# Tuning a minibinder against an AraC/XylS-type domain

The target was an HTH araC/xylS-type domain-containing protein from Enterocloster clostridioformis, and the binder was a 66-residue helical miniprotein.

Target sequence: MDELSSRFAIQLETMHNMSRLNAIQGEMVYKYSLLVQNRSTRSYSPLIQKAVDFICLNLKDDLSLSTLSDQLSVHKSYLSTLFKRETGTTLTDFVTERRISHAIYLLNTTSEPVQEIASACGIPDLSYFTKIFRRKKGMTPTQYREMIKQPF

Starting binder: MSEDKRRVLRAALRLFAATSPEERRIASEELARLPGPAARRFRRRFRPGEFDGRRFRRAFLRLVRD

The two are predicted to dock like this:
């Protein structure tokens, strides 16, 4: 009875901690989206706002400078220069950061294999995905998932 | 888990998920302002200036185990 009760309490606390971590990550992605939107509303010209919106809605697609400039009917050099001036980052870096942010959300909220998460984020090459995730975050996607699964 | 610890872990994950230098700065400031013993323990092991993922992971896991 006492041993069984203790295991049940530990199991409930573990489930509660994992649920709260998932909620924390979901809230973070939501608050991050609001922060980007607020800065977009206040800081971005209409062109850059359209570019940011297109990127965020189409993470799985080709988001190269060529594709965006064609989509927005502007010259590549103009888009590139204006994008960096207004957002503070290059288009490539901005897209990569958004894809990694989405990957973190999926790592927190799903049990999907890392390869499936990479594909869902528009980086289907698992080796490349792991490399950039590690470079940006200092650990692999697998290490991250294991870190947040530790019992509390 | 104490509310103090949960607050620190939540702030740490916000810092981890930051995608721009400004976001990282905002999240770092939030973490730096957190009161309490859990926050002090985490900050001892991890300084949020330039992000170091290995130190972050170590500090995070240490706090979880406390």
């Amino acid at each position: 009875m006492d041993e069984l009760s203790s295991r049940f309490a530990i199991q409930l606390e573990t489930m509660h901690n994992m649920s709260r971590l998932n909620a924390i990550q979901g809230e973070m992605v939501y608050k991050y989206s609001l922060l980007v939107q607020n800065r977009s509303t206040r800081s971005y010209s209409p062109l850059i706002q359209k570019a940011v919106d297109f990127i965020c809605l189409n993470l799985k697609d080709d988001l190269s400078l060529s594709t965006l400039s064609d989509q927005l009917s502007v010259h590549k050099s103009y888009l590139s220069t204006l994008f960096k001036r207004e957002t503070g980052t290059t288009l490539t870096d901005f897209v990569t950061e958004r894809r990694i942010s989405h990957a973190i959300y999926l790592l927190n909220t799903t049990s999907e294999p890392v390869q499936e998460i990479a594909s869902a984020c528009g980086i289907p090459d698992l080796s490349y995905f792991t490399k950039i995730f590690r470079r940006k975050k200092g650990m692999t996607p697998t290490q991250y998932r294991e870190m947040i699964k530790q019992p509390f | 888990m104490s509310e103090d610890k949960r607050r620190v872990l939540r702030a740490a994950l916000r810092l981890f998920a930051a995608t721009s230098p400004e976001e990282r700065r905002i999240a770092s400031e939030e973490l730096a302002r957190l009161p309490g013993p859990a926050a002090r323990r985490f900050r001892r092991r991890f300084r949020p200036g330039e992000f170091d993922g290995r130190r972050f992971r170590r500090a995070f896991l240490r706090l979880v185990r406390d």

The site combined a largely hydrophobic patch on the target (I104, F133, M139, Y144, M147, I148) with the polar residues E97, R98, S101 and K137. At the start, binder F16 in helix 1 nestled into the patch, the following loop met the polar residues, and helix 4 lay across target M147. Every structure and binding effect described here came from a prediction model, not from measurement.

## 1. E22R/G53S

With E22R/G53S, predicted affinity fell sharply, and the model could not place the binder reliably. Binder E22, in helix 2, had made no lasting contact, while G53, in helix 4, had grazed target K137, G138 and M139. Either swap could have been responsible.

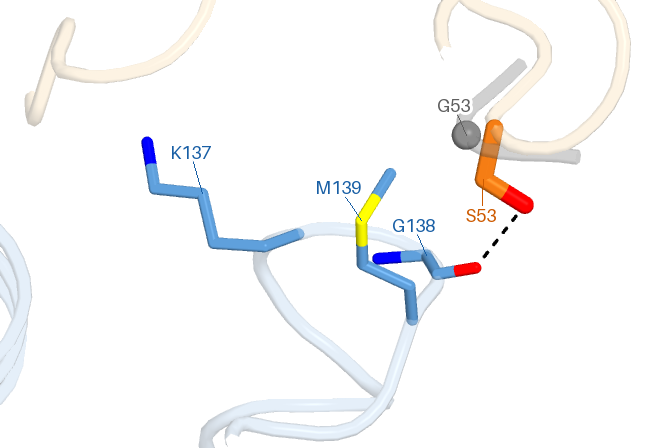
G53S beside target K137, G138 and M139, with the old side chain gray, the new one orange and target residues blue. These views use one predicted model apiece and draw its polar contacts as dashes; some don't hold up in repeat predictions, and the text doesn't count them.

## 2. R6L/F16H

R6L/F16H ranked far lower than the starting design and left the binding mode uncertain. Binder R6, in helix 1, had no consistent partner, but F16 had touched target I104, F133, K137, M139 and Y144. A smaller, more polar histidine probably suited that greasy pocket poorly, although it was not tested alone.

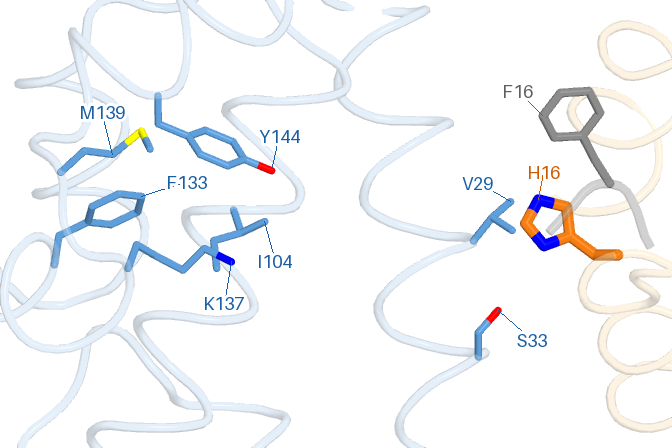
F16H among target I104, F133, K137, M139 and Y144.

## 3. G53A

G53A alone made the binder much less likely to bind, by the model, again without a dependable placement. Alanine adds only a methyl group, which suggested that the binder passed too close to target K137, G138 and M139 to fit a side chain comfortably here.

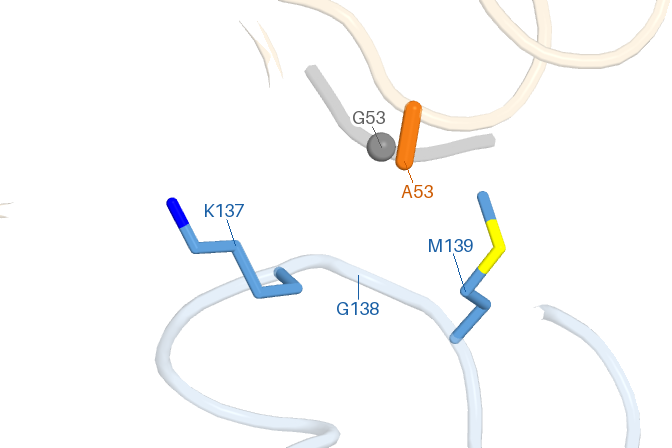
G53A next to target K137, G138 and M139.

## 4. E22D/V64K

Predicted binding improved with E22D/V64K, and the pair was carried forward in the new running best. At the end of helix 4, binder V64 had only skimmed target Q150 and P151, whereas the long lysine donated a hydrogen bond to the backbone of target M147. Binder D22 came lightly against target T41 and R42. That hydrogen bond was a plausible benefit, but the binder also shifted, and neither swap could be credited separately.

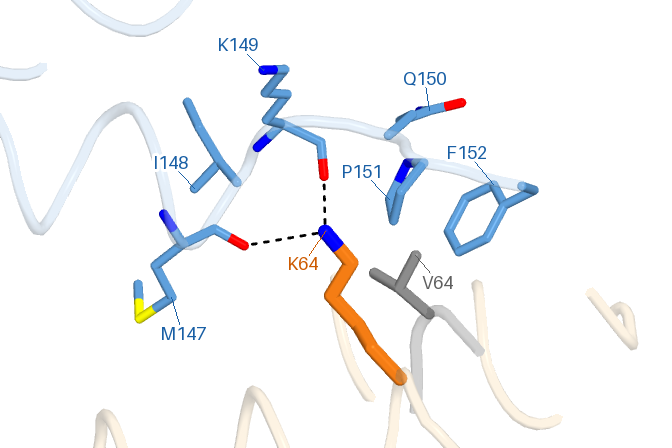
V64K alongside target residues M147 through F152.

## 5. T19G

T19G ranked higher and joined the running best. The threonine, in the loop after helix 1, had hydrogen-bonded to target R98, while glycine merely brushed E97, R98 and S101. Binder A18 also lost its backbone hydrogen bond to target K137. In exchange, binder A17 gained one to target S101, and binder R24 formed a salt bridge with target E97. Removing the side chain probably let the loop settle into a better position.

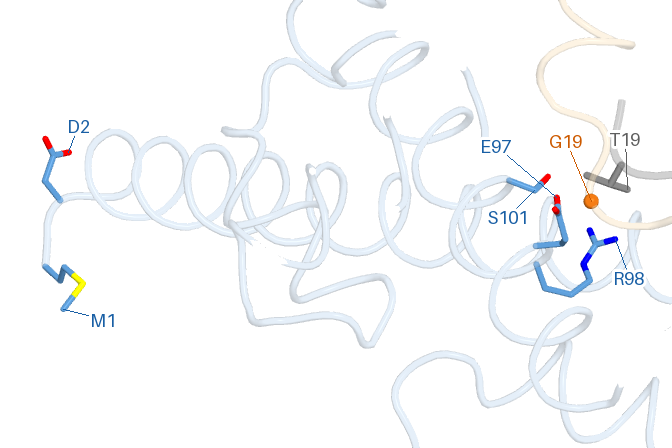
T19G with target E97, R98 and S101.

## 6. F16W/E23R

F16W/E23R was predicted to impair binding severely. Tryptophan kept the contacts of binder F16, reached target F133, which the running best no longer touched, and added a hydrogen bond to the backbone of target K137. In helix 2, however, E23R replaced a salt bridge to target R98 with an unpartnered positive charge.

The binder moved, losing both the A17 hydrogen bond and the R24 salt bridge. Charge reversal or the bulkier ring could have been the cause.

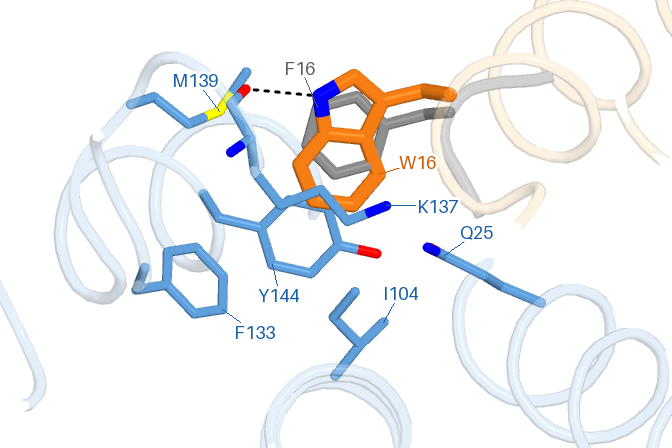
F16W near target I104, F133, K137, M139 and Y144, with the old binder laid onto the new pose.

## 7. R57M

R57M reduced predicted binding. Like the arginine, this helix 4 methionine rested against target M139 and M147, though binder L13 lost touch with target Y144. A hydrophobic residue might seem a natural match for two methionines, and the local contacts did not explain the decline.

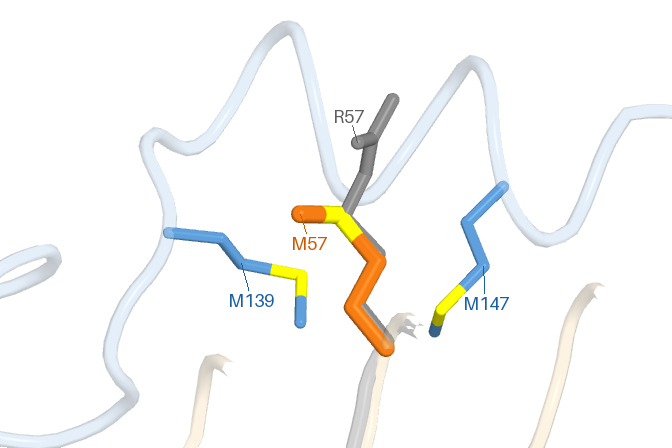
R57M against target M139 and M147, with the old binder laid onto the new pose.

## 8. I26R/E50N

Predicted affinity rose with I26R/E50N, so both swaps entered the running best. In helix 2, binder I26 had grazed target T41, and arginine grazed Q37 as well. Loop position 50 stayed clear of the target before and after. Binder F16 regained contact with target F133, hinting at better seating, but the swaps' own contacts offered little explanation.

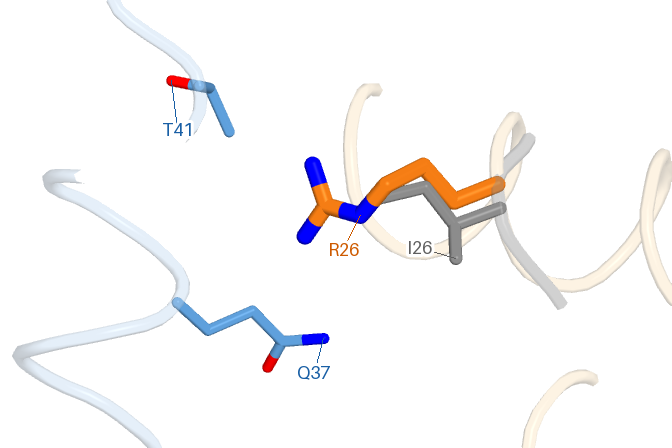
I26R near target Q37 and T41.

## 9. A17V

A17V ranked far below the running best. Valine still touched target I104, but the alanine's backbone hydrogen bond to target S101 disappeared. Binder L13 came away from target Y144 and I148, F16 lost target F133, and R24 ended up near the like-charged target K137. The branched side chain probably pried helix 1 out of its snug fit.

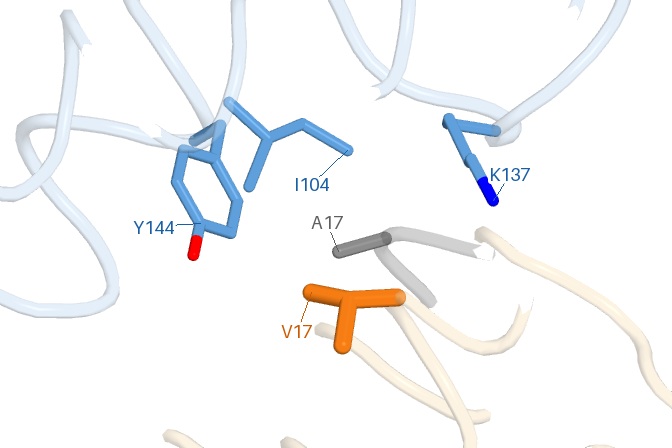
A17V with target I104, K137 and Y144.

## 10. E23L/R24F

After E23L/R24F, predicted binding was greatly reduced. Leucine preserved binder E23's contact with target Q37 but could not form its salt bridge to R98. Phenylalanine gave up binder R24's bridge to target E97 and found no replacement. Binder S20 and D22 also lost their respective contacts with target F94 and Y44. This stretch of the target appeared to need complementary charges.

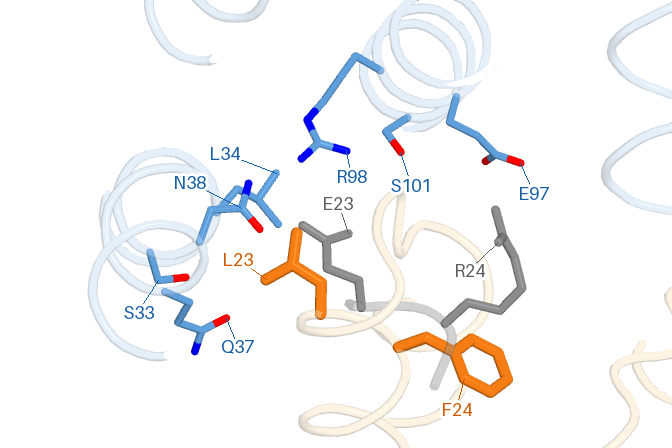
E23L/R24F facing target Q37, E97, R98 and S101.

## 11. A18E/G53K

The model judged A18E/G53K far less likely to bind and found no convincing arrangement for the complex. Binder A18, in the loop, had lightly touched target E97, S101 and K137. Glutamate might have been repelled by E97, but step 3 suggested that a long lysine in place of binder G53 was trouble enough.

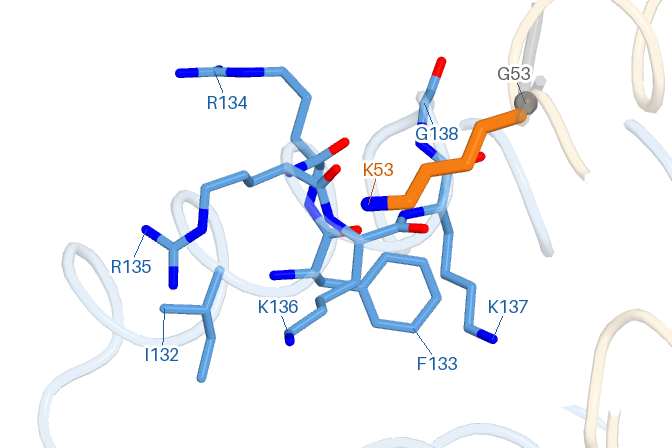
G53K beside target I132 through G138, with the variant laid onto the earlier design's pose.

## 12. D22N/E23Y

D22N/E23Y brought a steep fall in predicted affinity. Binder D22 had been hydrogen-bonded to target Y44, whereas asparagine leaned on T41 instead. Tyrosine kept the contact with target Q37 but lost the R98 salt bridge, and binder P21 left target T89. Removing both negative charges probably loosened the start of helix 2.

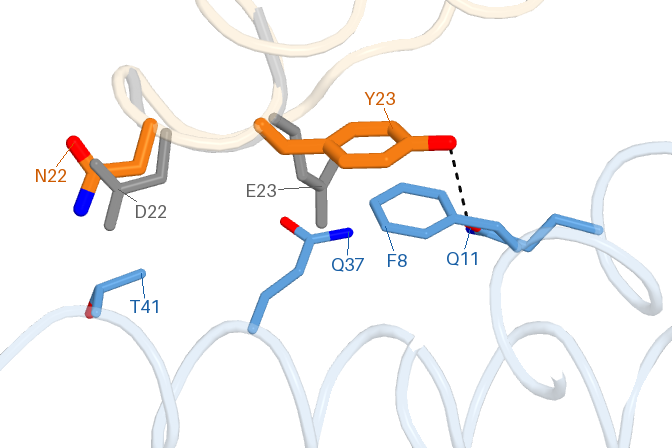
D22N/E23Y with target Q37 and T41, the old binder laid onto the new pose.

## 13. R24E/R57Y

R24E/R57Y ranked much lower. Binder E24 made no lasting contact, as expected when an acid replaces the partner of the acidic target E97. Binder Y57 still lay against target M139 and M147. The lost salt bridge was the visible cost, although step 7 showed that replacing R57 could also hurt.

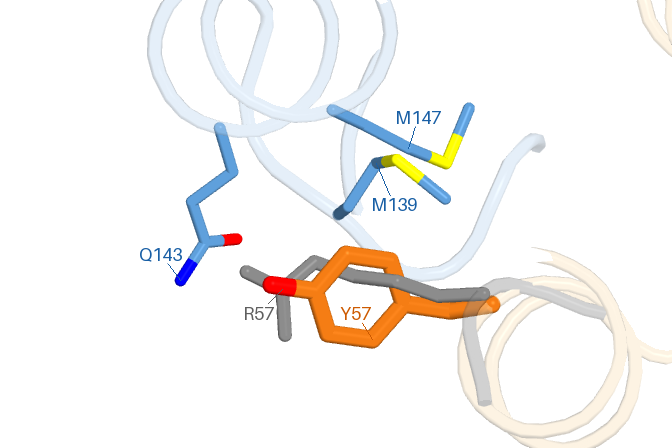
R57Y beside target M139, Q143 and M147.

## 14. R26K/G53S

R26K/G53S was predicted to weaken binding substantially. Lysine lost binder R26's faint contacts with target Q37 and T41, while serine pressed against target G138. The binder's loop gained backbone hydrogen bonds, but F16, S20 and D22 parted from target F133, F94 and Y44, respectively. Crowding at position 53 may have nudged the binder out of place.

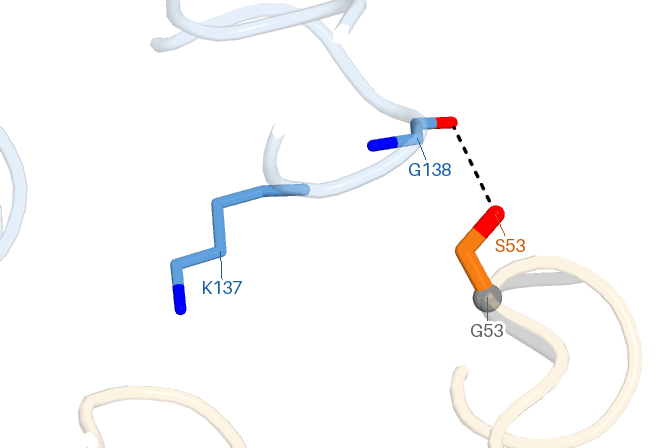
G53S next to target K137 and G138, with the old binder laid onto the new pose.

## 15. G19K/R26Q

Predicted binding dropped a long way with G19K/R26Q. Binder K19 touched target R98 and S101 more fully than glycine had, with a backbone hydrogen bond to R98, while Q26 only skimmed target S40. Meanwhile binder A17 lost its hydrogen bond to target S101, and L13 and S20 lost target I148 and F94. Consistent with step 5, a side chain at 19 may have gained local contacts at its neighbors' expense.

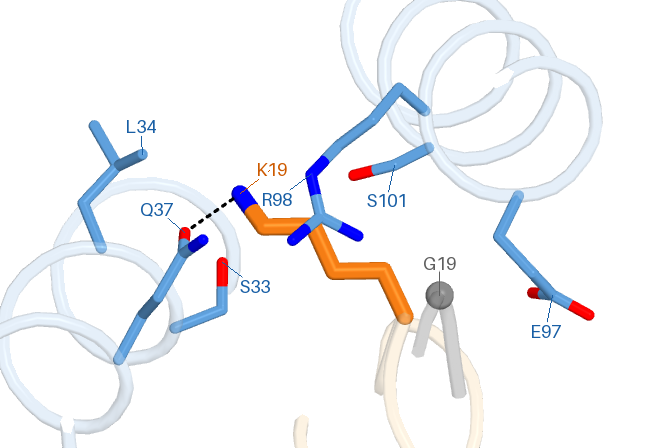
G19K near target E97, R98 and S101.

## 16. F16L/F60Y

F16L/F60Y ranked lower than the running best. Binder L16 kept target I104, K137 and Y144 but no longer reached F133 or M139, and binder L13 lost Y144. In helix 4, Y60 met target M147 just as phenylalanine had. An underfilled pocket was the likelier explanation, though the swaps were not separated.

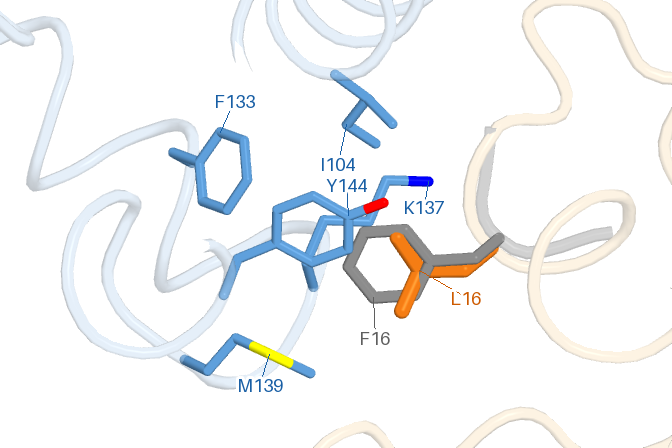
F16L among target I104, F133, K137, M139 and Y144.

## What this target wants from a binder

The best design overall came from step 8. It carried T19G/E22D/I26R/E50N/V64K and ranked far higher than the start, with a confidently modelled interface.

Final binder: MSEDKRRVLRAALRLFAAGSPDERRRASEELARLPGPAARRFRRRFRPGNFDGRRFRRAFLRLKRD

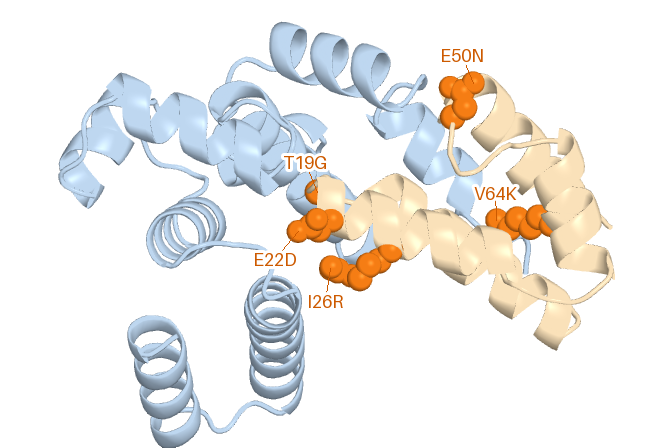
The final complex, with the target pale blue, the binder pale orange and side chains that differ from the start as orange spheres.

The predictions favor a hydrophobic anchor, with phenylalanine at binder position 16 filling the pocket of target I104, F133, K137, M139 and Y144, and binder L13 covering Y144 and I148. Binder F56, R57, F60 and L61 surround target M147, with arginine preferred to methionine at 57. Binder K64 adds hydrogen bonds to the backbone of target M147 and K149.

At the polar edge, they favor matched partners: binder E23 with target R98, binder R24 with target E97, and binder D22 with target Y44. Every variant that removed these side chains ranked much lower, though always with two swaps at once.

Single swaps gave the clearest evidence for keeping tight spots small, with alanine at binder position 17 and glycine at 19 and 53. The predictions argue against adding bulk there, neutralizing or reversing the paired charges, or trusting a new contact that comes at the cost of those around it.